# Fitting a minibinder to a Chitinophaga J domain-containing protein

The binder covers a mostly helical surface of a J domain-containing protein from an unclassified Chitinophaga. Aromatic and aliphatic side chains fill the middle of this surface, while charged groups and short loops line its edges. The binder is a miniprotein of 64 residues with three helices. All structures and binding outcomes here come from computation, not experiment.

Target sequence, possibly one domain of the full protein: MNFTNYYRTLGLPDFSPMEMAIQSFEYNYKALLEMDDTVALEALKLANNILGDPEIKPGYDLALQDHLNLIRSSLNYYAILNIPDFTEVQDEIYDGRFYEVMRFQPPEDHVEALAYVAVAYEVLSDLEKKEKYDAELRIRVGYH

Starting binder: SAEDFYEALMAAAASDDEEDEDETPSERRRRRRRRGAGRFIEEYLGNDPEAIRLFISIVSSLLA

Folding the sequences together gives this model.
């Protein structure tokens, strides 16, 4: 993905209020100054330049929403778990998928990959959530 | 919320895998799946606040 999510840089939920973004920036910046990590400090400054600016943040949030809509329209929770669409999730499939993530993904991607697998599992293992997701997926793929 | 999702996983990870004779097979599978997910996530995130914050942030973007 080429889009930078500055809320992830600050460890915040997407679309957090500007006040939270400024507070998170100040907290993290102070902590990282003690470590003299120039790359991490520059990343925080970039995030604050966008999320802490009332003239820029609204436009950025619109762009982020468009990016998330694109990701969600292409995201398939069954594919994340490596099982056929519209099937019941079994425990051994889920465990196997976590193992594959740890074995075949570089460590810097592990937290993101674990989050994707965890959300896919939560949605597909809950009857109500799965029914809603499957209805949406059928529309997306033109299946009845 | 993403924070509620994370805390529910950690609570499930901490639970005992006790059989409840009142559970249906479907309910038992669901409980075990959730507990297993929670234990795996707990093992890899540990108590690292940066990893936990990143996990919660990503979950928030997926669920938003």
């Amino acid at each position: 993905m080429n889009f930078t999510n500055y809320y992830r840089t600050l460890g915040l939920p997407d679309f957090s209020p500007m006040e939270m973004a400024i507070q998170s920036f100040e907290y993290n910046y102070k902590a990282l100054l003690e470590m003299d990590d120039t790359v991490a400090l520059e990343a925080l400054k970039l995030a604050n330049n966008i999320l802490g600016d009332p003239e820029i943040k609204p436009g950025y949030d619109l762009a982020l929403q468009d990016h998330l809509n694109l990701i969600r329209s292409s995201l398939n929770y069954y594919a994340i778990l490596n099982i056929p669409d519209f099937t019941e999730v079994q425990d051994e499939i889920y465990d196997g998928r976590f193992y594959e993530v740890m074995r075949f993904q570089p460590p810097e991607d592990h937290v993101e990959a674990l989050a994707y697998v965890a959300v896919a599992y939560e949605v597909l293992s809950d009857l109500e959530k799965k029914e809603k997701y499957d209805a949406e997926l059928r529309i997306r793929v033109g299946y009845h | 919320s993403a924070e509620d999702f994370y805390e529910a996983l950690m609570a499930a990870a901490a639970s005992d895998d006790e059989e409840d004779e009142d559970e249906t097979p479907s309910e038992r599978r669901r409980r075990r799946r959730r507990r297993g997910a929670g234990r795996f996530i707990e093992e890899y995130l540990g108590n690292d606040p940066e990893a936990i914050r990143l996990f919660i942030s990503i979950v928030s973007s997926l669920l938003a």

Each candidate mutates the working design, the best so far, and is set aside unless it improves on it.

## Helices 1 and 2

With the starting design as the baseline, F5K+R34F sharply lowers predicted affinity. Binder F5 rests on target A118, V119 and E122, and binder R34 forms a salt bridge with that same glutamate. The candidate has no reliable pose, and either the lost ring or the lost charge pair could be responsible.

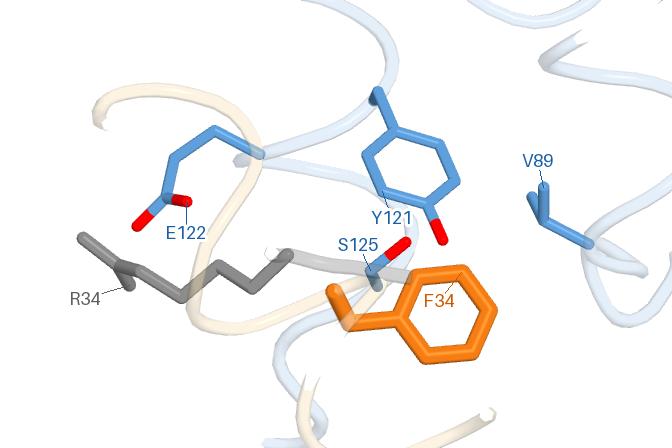
R34F laid onto the earlier pose near target Y121, E122 and S125, with the old side chain gray, the new one orange and target residues blue. Dashes in these pictures mark polar contacts in a single prediction; only those that persist from model to model count as bonds in the text.

Next, R33V+G36R is predicted to be stronger than the working design. Position 33 gives up its salt bridge to target D91, and the valine lies against target Y94 and Y121. Position 36, without a steady contact as glycine, now forms a salt bridge with target D95. Putting a nonpolar group by the tyrosines and a positive charge by an aspartate plausibly suits this patch, though the two effects cannot be separated. Both mutations enter the working design.

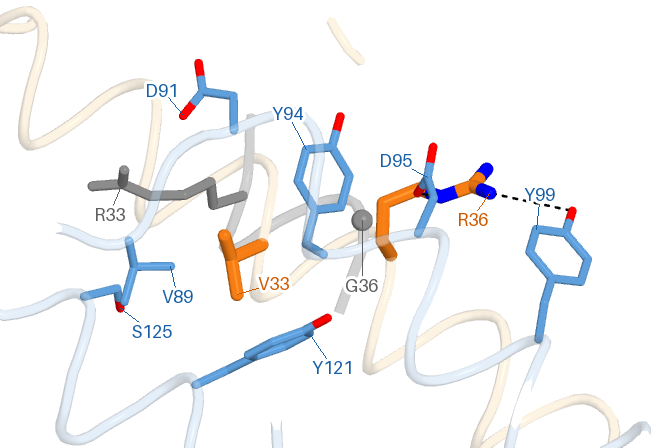
R33V+G36R with target D91, Y94, D95 and Y121.

The modelled interaction of the F5A variant loses much of its strength. The ring had covered target A118 and E122, and with only a methyl group there, no dependable pose emerges. This single mutation suggests that helix 1 needs bulk at position 5.

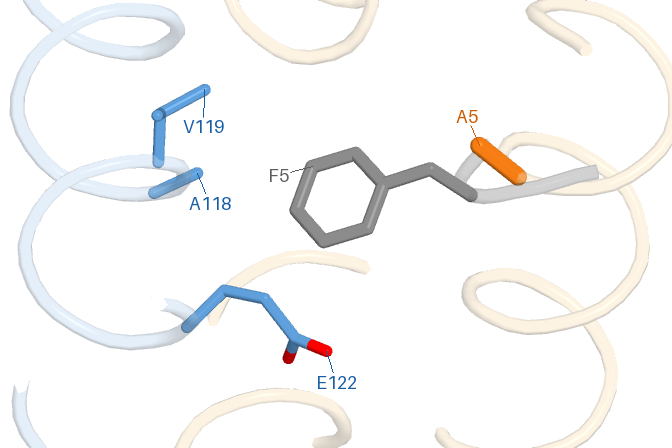
F5A laid onto the earlier pose beside target A118, V119 and E122.

In simulations of the complex, the F40Y variant binds about as favorably as the working design. The ring keeps target F98 but leaves Y99. Elsewhere, binder E3 and A37 gain packing while R30 and Y44 lose some. The added hydroxyl brings no evident benefit, so F40 stays.

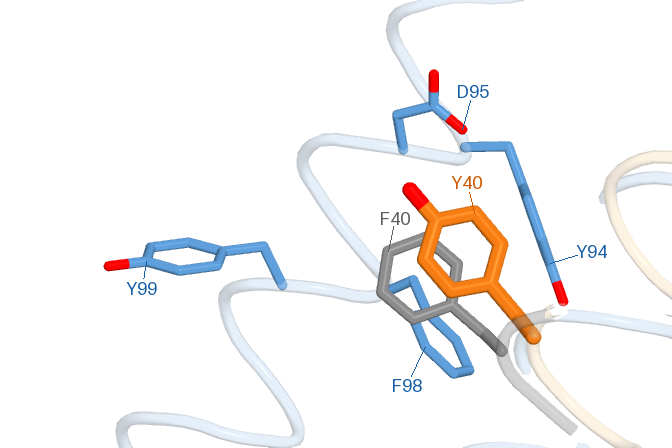
F40Y with target Y94, D95, F98 and Y99.

## Helix 3 and the neighboring helix 2

For S60T+L62F, the computed outcome is strongly negative for binding. Binder S60 only grazes target P13 and D14, and threonine makes no steady contact. F62 keeps the leucine's partners, target Y116 and V119, and adds R72 and L75. The contacts do not explain so large a drop, a reminder that touching more of the target need not help.

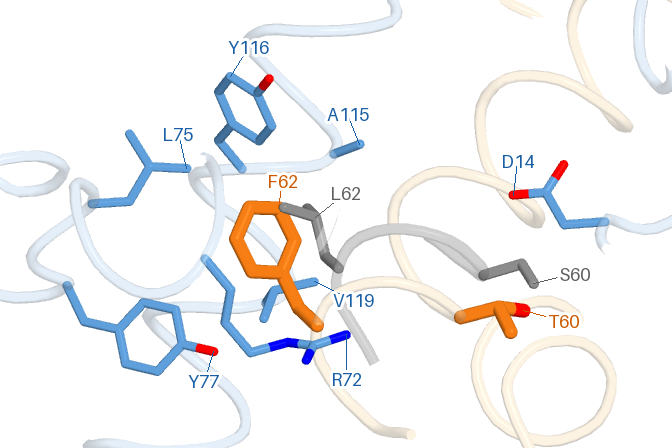
S60T+L62F with target D14, R72, L75, Y116 and V119.

Against the working design, I58W raises predicted affinity. Isoleucine contacts target E112, A115 and Y116, whereas tryptophan leaves A115 and spans R8, V111, E112 and Y116. A broad indole can lie along both nonpolar residues and the carbon stems of charged ones, which probably suits this mixed site. Binder F5, V33 and I41 also gain packing, while R29 loses some. W58 is carried forward.

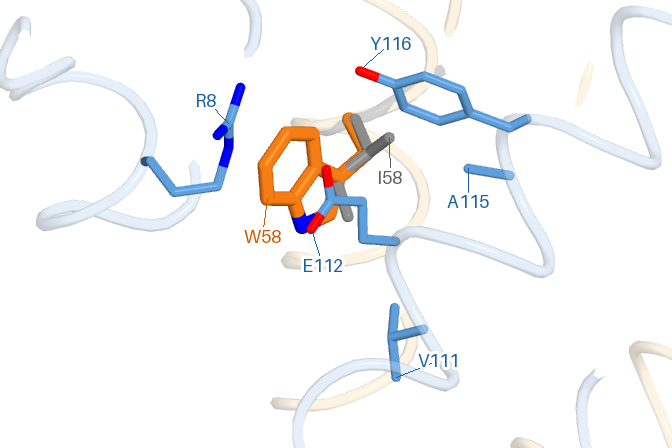
I58W among target R8, V111, E112, A115 and Y116.

R34K, compared with the working design, is predicted to be far weaker. Binder R34 pairs with target E122 close to the like charge of target K129. Lysine preserves the charge, yet the pose becomes uncertain. Arginine's longer reach and broader hydrogen-bonding group may be what this spot requires.

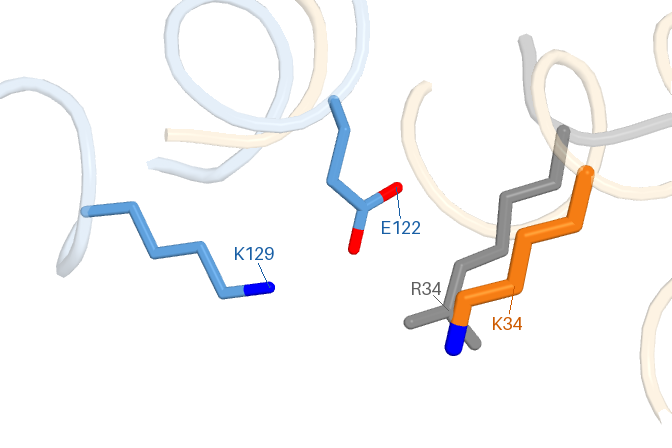
R34K laid onto the earlier pose with target E122 and K129.

The predicted interaction of the S60K variant falls far below that of the working design. Binder S60 now nestles against target P13 and D14 and hydrogen-bonds to the D14 backbone. Lysine yields no trustworthy pose despite the nearby acid, suggesting that a small side chain fits this loop better than a complementary charge.

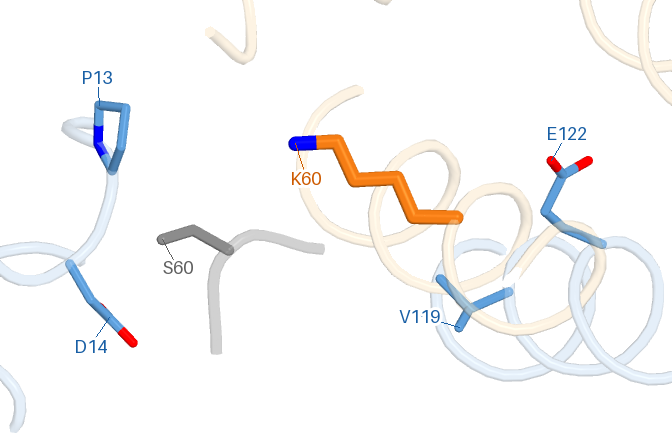
S60K laid onto the earlier pose near target P13 and D14.

In simulation, the E50M+L54H variant binds much less favorably. Binder E50 merely brushes target N28, but L54 lies against R8 and V111. No convincing pose remains. A polar histidine in the leucine's place is a plausible cause, although it is not tested alone.

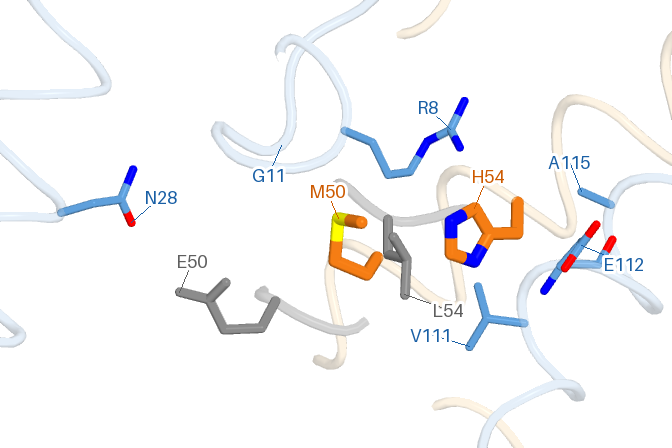
E50M+L54H laid onto the earlier pose near target R8, N28 and V111.

## The nonpolar center

The computed effect of A37E+F55Q on binding is heavily negative. Binder A37 touches target F98, and F55 covers target A115 and A118. The candidate's placement is unreliable. Both mutations put polar groups against nonpolar surface, where they would likely shed water without finding partners.

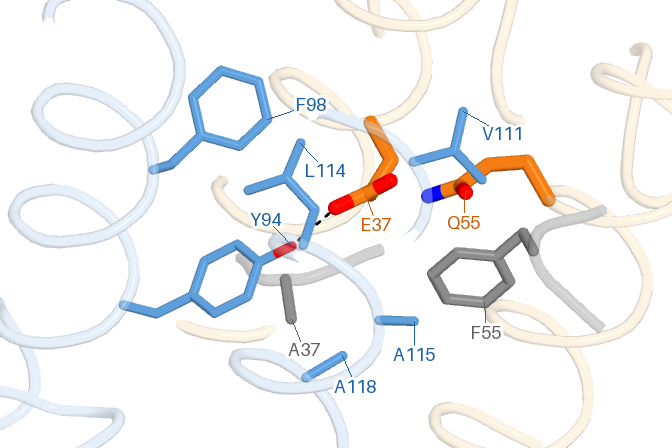
A37E+F55Q with target Y94, F98, A115 and A118.

Relative to the working design, L54I lowers predicted affinity. Isoleucine retains target V111 but loses R8. Binder F55 picks up target L114, while binder I41 slips off target F98. Since leucine and isoleucine are isomers, shape rather than hydrophobicity probably makes the difference.

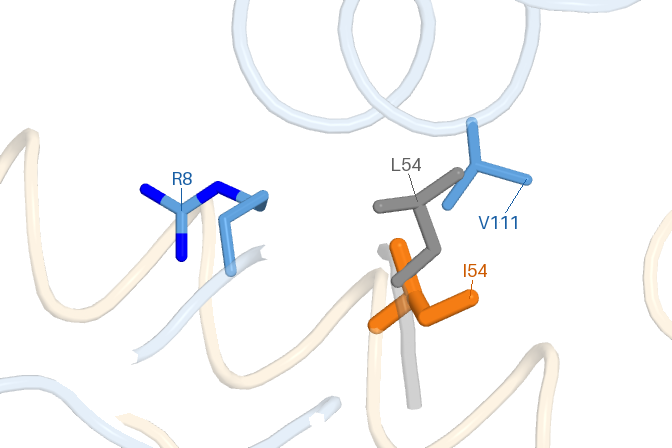
L54I beside target R8 and V111.

F55I+S61F comes out much weaker in the prediction. It removes the ring over target A115 and A118, along with the serine hydroxyl in a position that hydrogen-bonds to target R8 and D14. No clear pose is found, and the blame cannot be divided between the mutations.

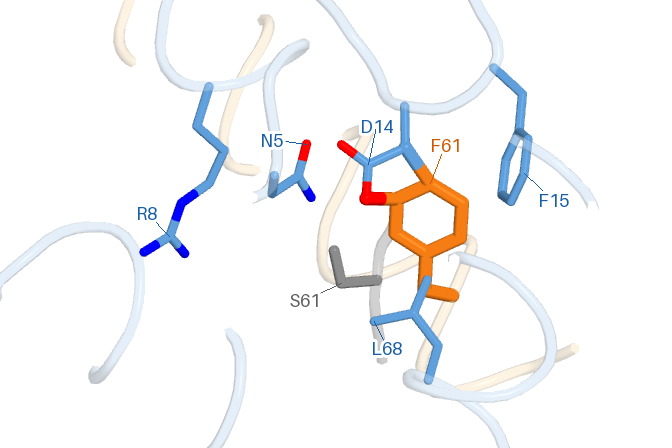
S61F with target N5, R8, D14, F15 and L68.

The modelled interaction of the R36E+Y44V variant loses a great deal of strength. Binder R36 here leans on target Y94, while Y44 contacts target M102, H110 and L114 and hydrogen-bonds to H110. The pose is no longer well defined. Glutamate may be repelled by the nearby target aspartates, and valine lacks the tyrosine's reach and hydroxyl.

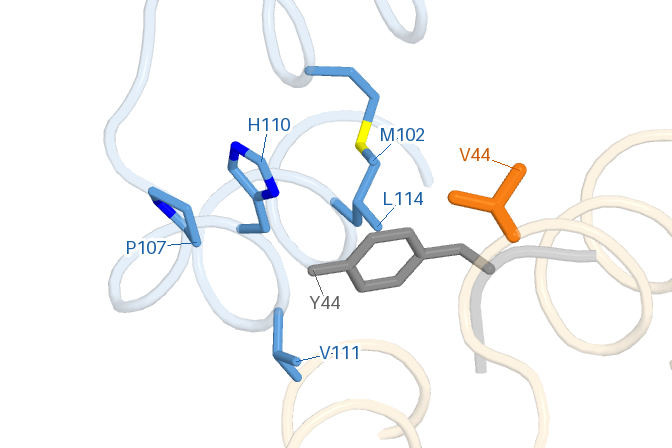
Y44V laid onto the earlier pose with target M102, H110 and L114.

## The arginine-rich stretch and adjoining positions

In the simulated complex, the S26E+R30D variant binds far less favorably than the working design. Binder S26 hardly reaches target L127, whereas R30 forms salt bridges with target E122 and D126. The candidate settles into no reliable pose, perhaps because it brings negative charge to an acidic rim.

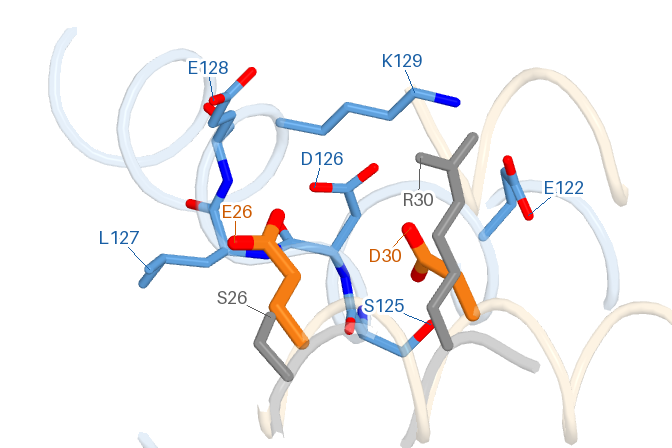
S26E+R30D laid onto the earlier pose near target E122, D126, L127 and K129.

For R29N+S60E, the calculation is strongly unfavorable to binding. Binder R29 pairs with target D91 and hydrogen-bonds to the V89 backbone, while S60 holds the backbone of target D14. The new pose is uncertain. Asparagine is short and neutral, and glutamate would crowd an aspartate, so either could contribute.

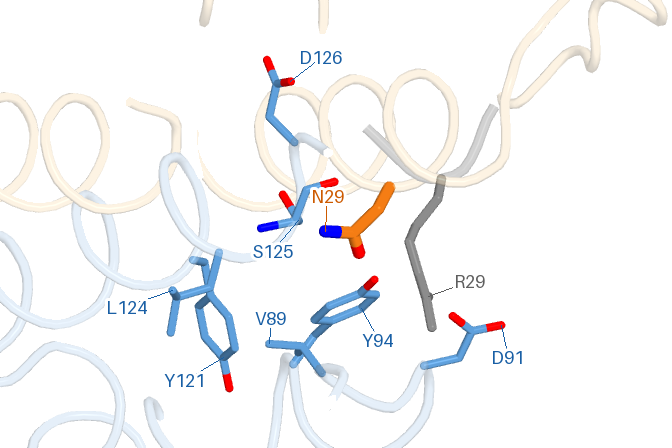
R29N laid onto the earlier pose near target V89 and D91.

With the working design as the baseline, R29F+I41V greatly reduces predicted affinity. Phenylalanine cannot reproduce R29's polar bonds to target V89 and D91, and valine trims a side chain that rests on target F98 and L114. No dependable pose results. As in the previous candidate, the change at 29 is not isolated.

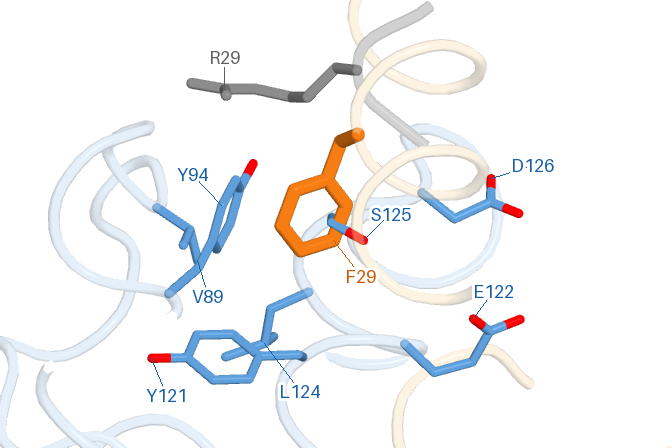
R29F laid onto the earlier pose near target V89, Y94 and Y121.

R34Y is predicted to be far weaker than the working design. Tyrosine lies against target Y121 but forfeits the salt bridge to E122. Some packing shifts elsewhere, and binder Y44 loses its hydrogen bond to target H110. Together with the lysine result, this points to a need for arginine itself.

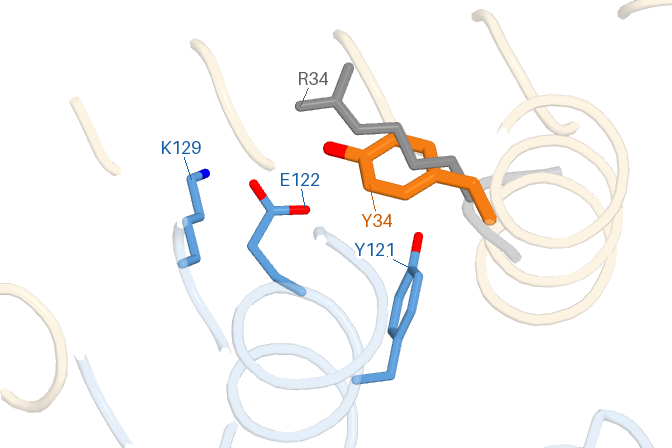
R34Y with target Y121, E122 and K129.

The computed interaction of the R30Q+F40S variant gains strength over the working design. Q30 gives up the salt bridges to target E122 and D126, but also removes a positive charge from beside target K129. S40 trades the ring's spread over target F98, Y99, M102 and L114 for a hydrogen bond to Y94 and packing on Y94 and F98. Binder R29 leaves target D91 and bonds to the S125 backbone, while binder R36 gains packing on D91. Helix 2 may simply seat better, though neither mutation can claim the gain alone. Both are kept.

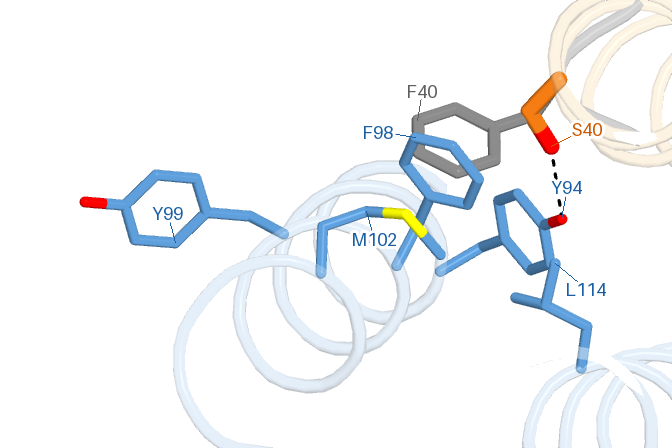
F40S with target Y94, F98, Y99, M102 and L114.

In simulation, the R36G+W58I variant, which restores two starting residues, binds much less favorably. Binder R36 had salt bridges to target D91 and D95 and lay against Y94 and Y121, whereas glycine makes no steady contact. Of the tryptophan's target partners, I58 keeps only E112, and the pose shifts. This agrees with the earlier gain from I58W without isolating the role of R36.

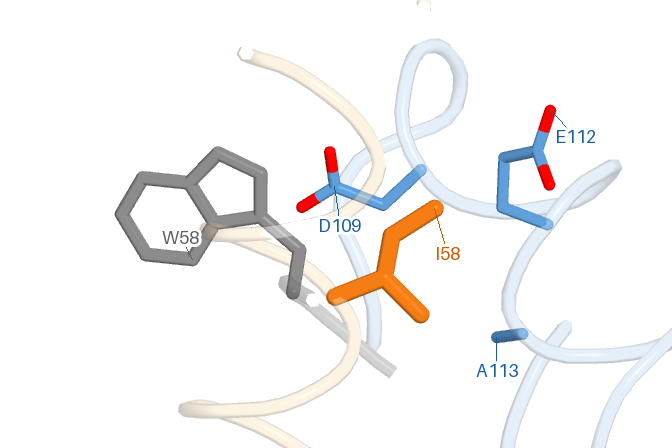
W58I with the old binder laid onto the new pose, near target D109, E112 and A113.

## The whole interface

The best design carries R30Q+R33V+G36R+F40S+I58W. It is predicted to bind far better than the starting design, and its interface is modelled with confidence.

Final binder: SAEDFYEALMAAAASDDEEDEDETPSERRQRRVRRRAGRSIEEYLGNDPEAIRLFISWVSSLLA

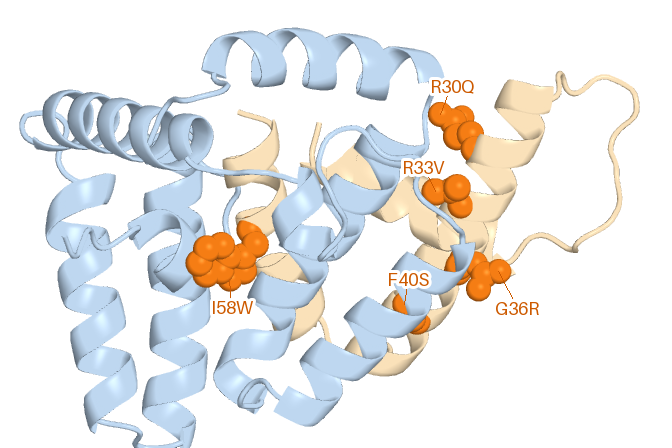
The final complex, with the target pale blue, the binder pale orange and side chains that differ from the start as orange spheres.

Single mutations give the firmest guidance. The predictions favor a bulky ring at binder position 5 over target A118, V119 and E122, and arginine at 34 against target E122. On helix 3 they favor leucine at 54 and tryptophan at 58, both against target R8 and V111, and a small serine at 60 beside the target's P13 and D14.

Paired mutations give more tentative support to valine at 33 by target Y121, arginine at 36 between target D91 and D95, and glutamine at 30 together with serine at 40. The favored design also retains binder R29, I41, Y44, F55, S61 and L62. The models argue against acids facing the target's acidic rim, polar groups on its nonpolar center and larger residues along its D14 loop. Even conservative swaps deserve caution, since this surface appears to respond to side-chain shape as well as charge and hydrophobicity.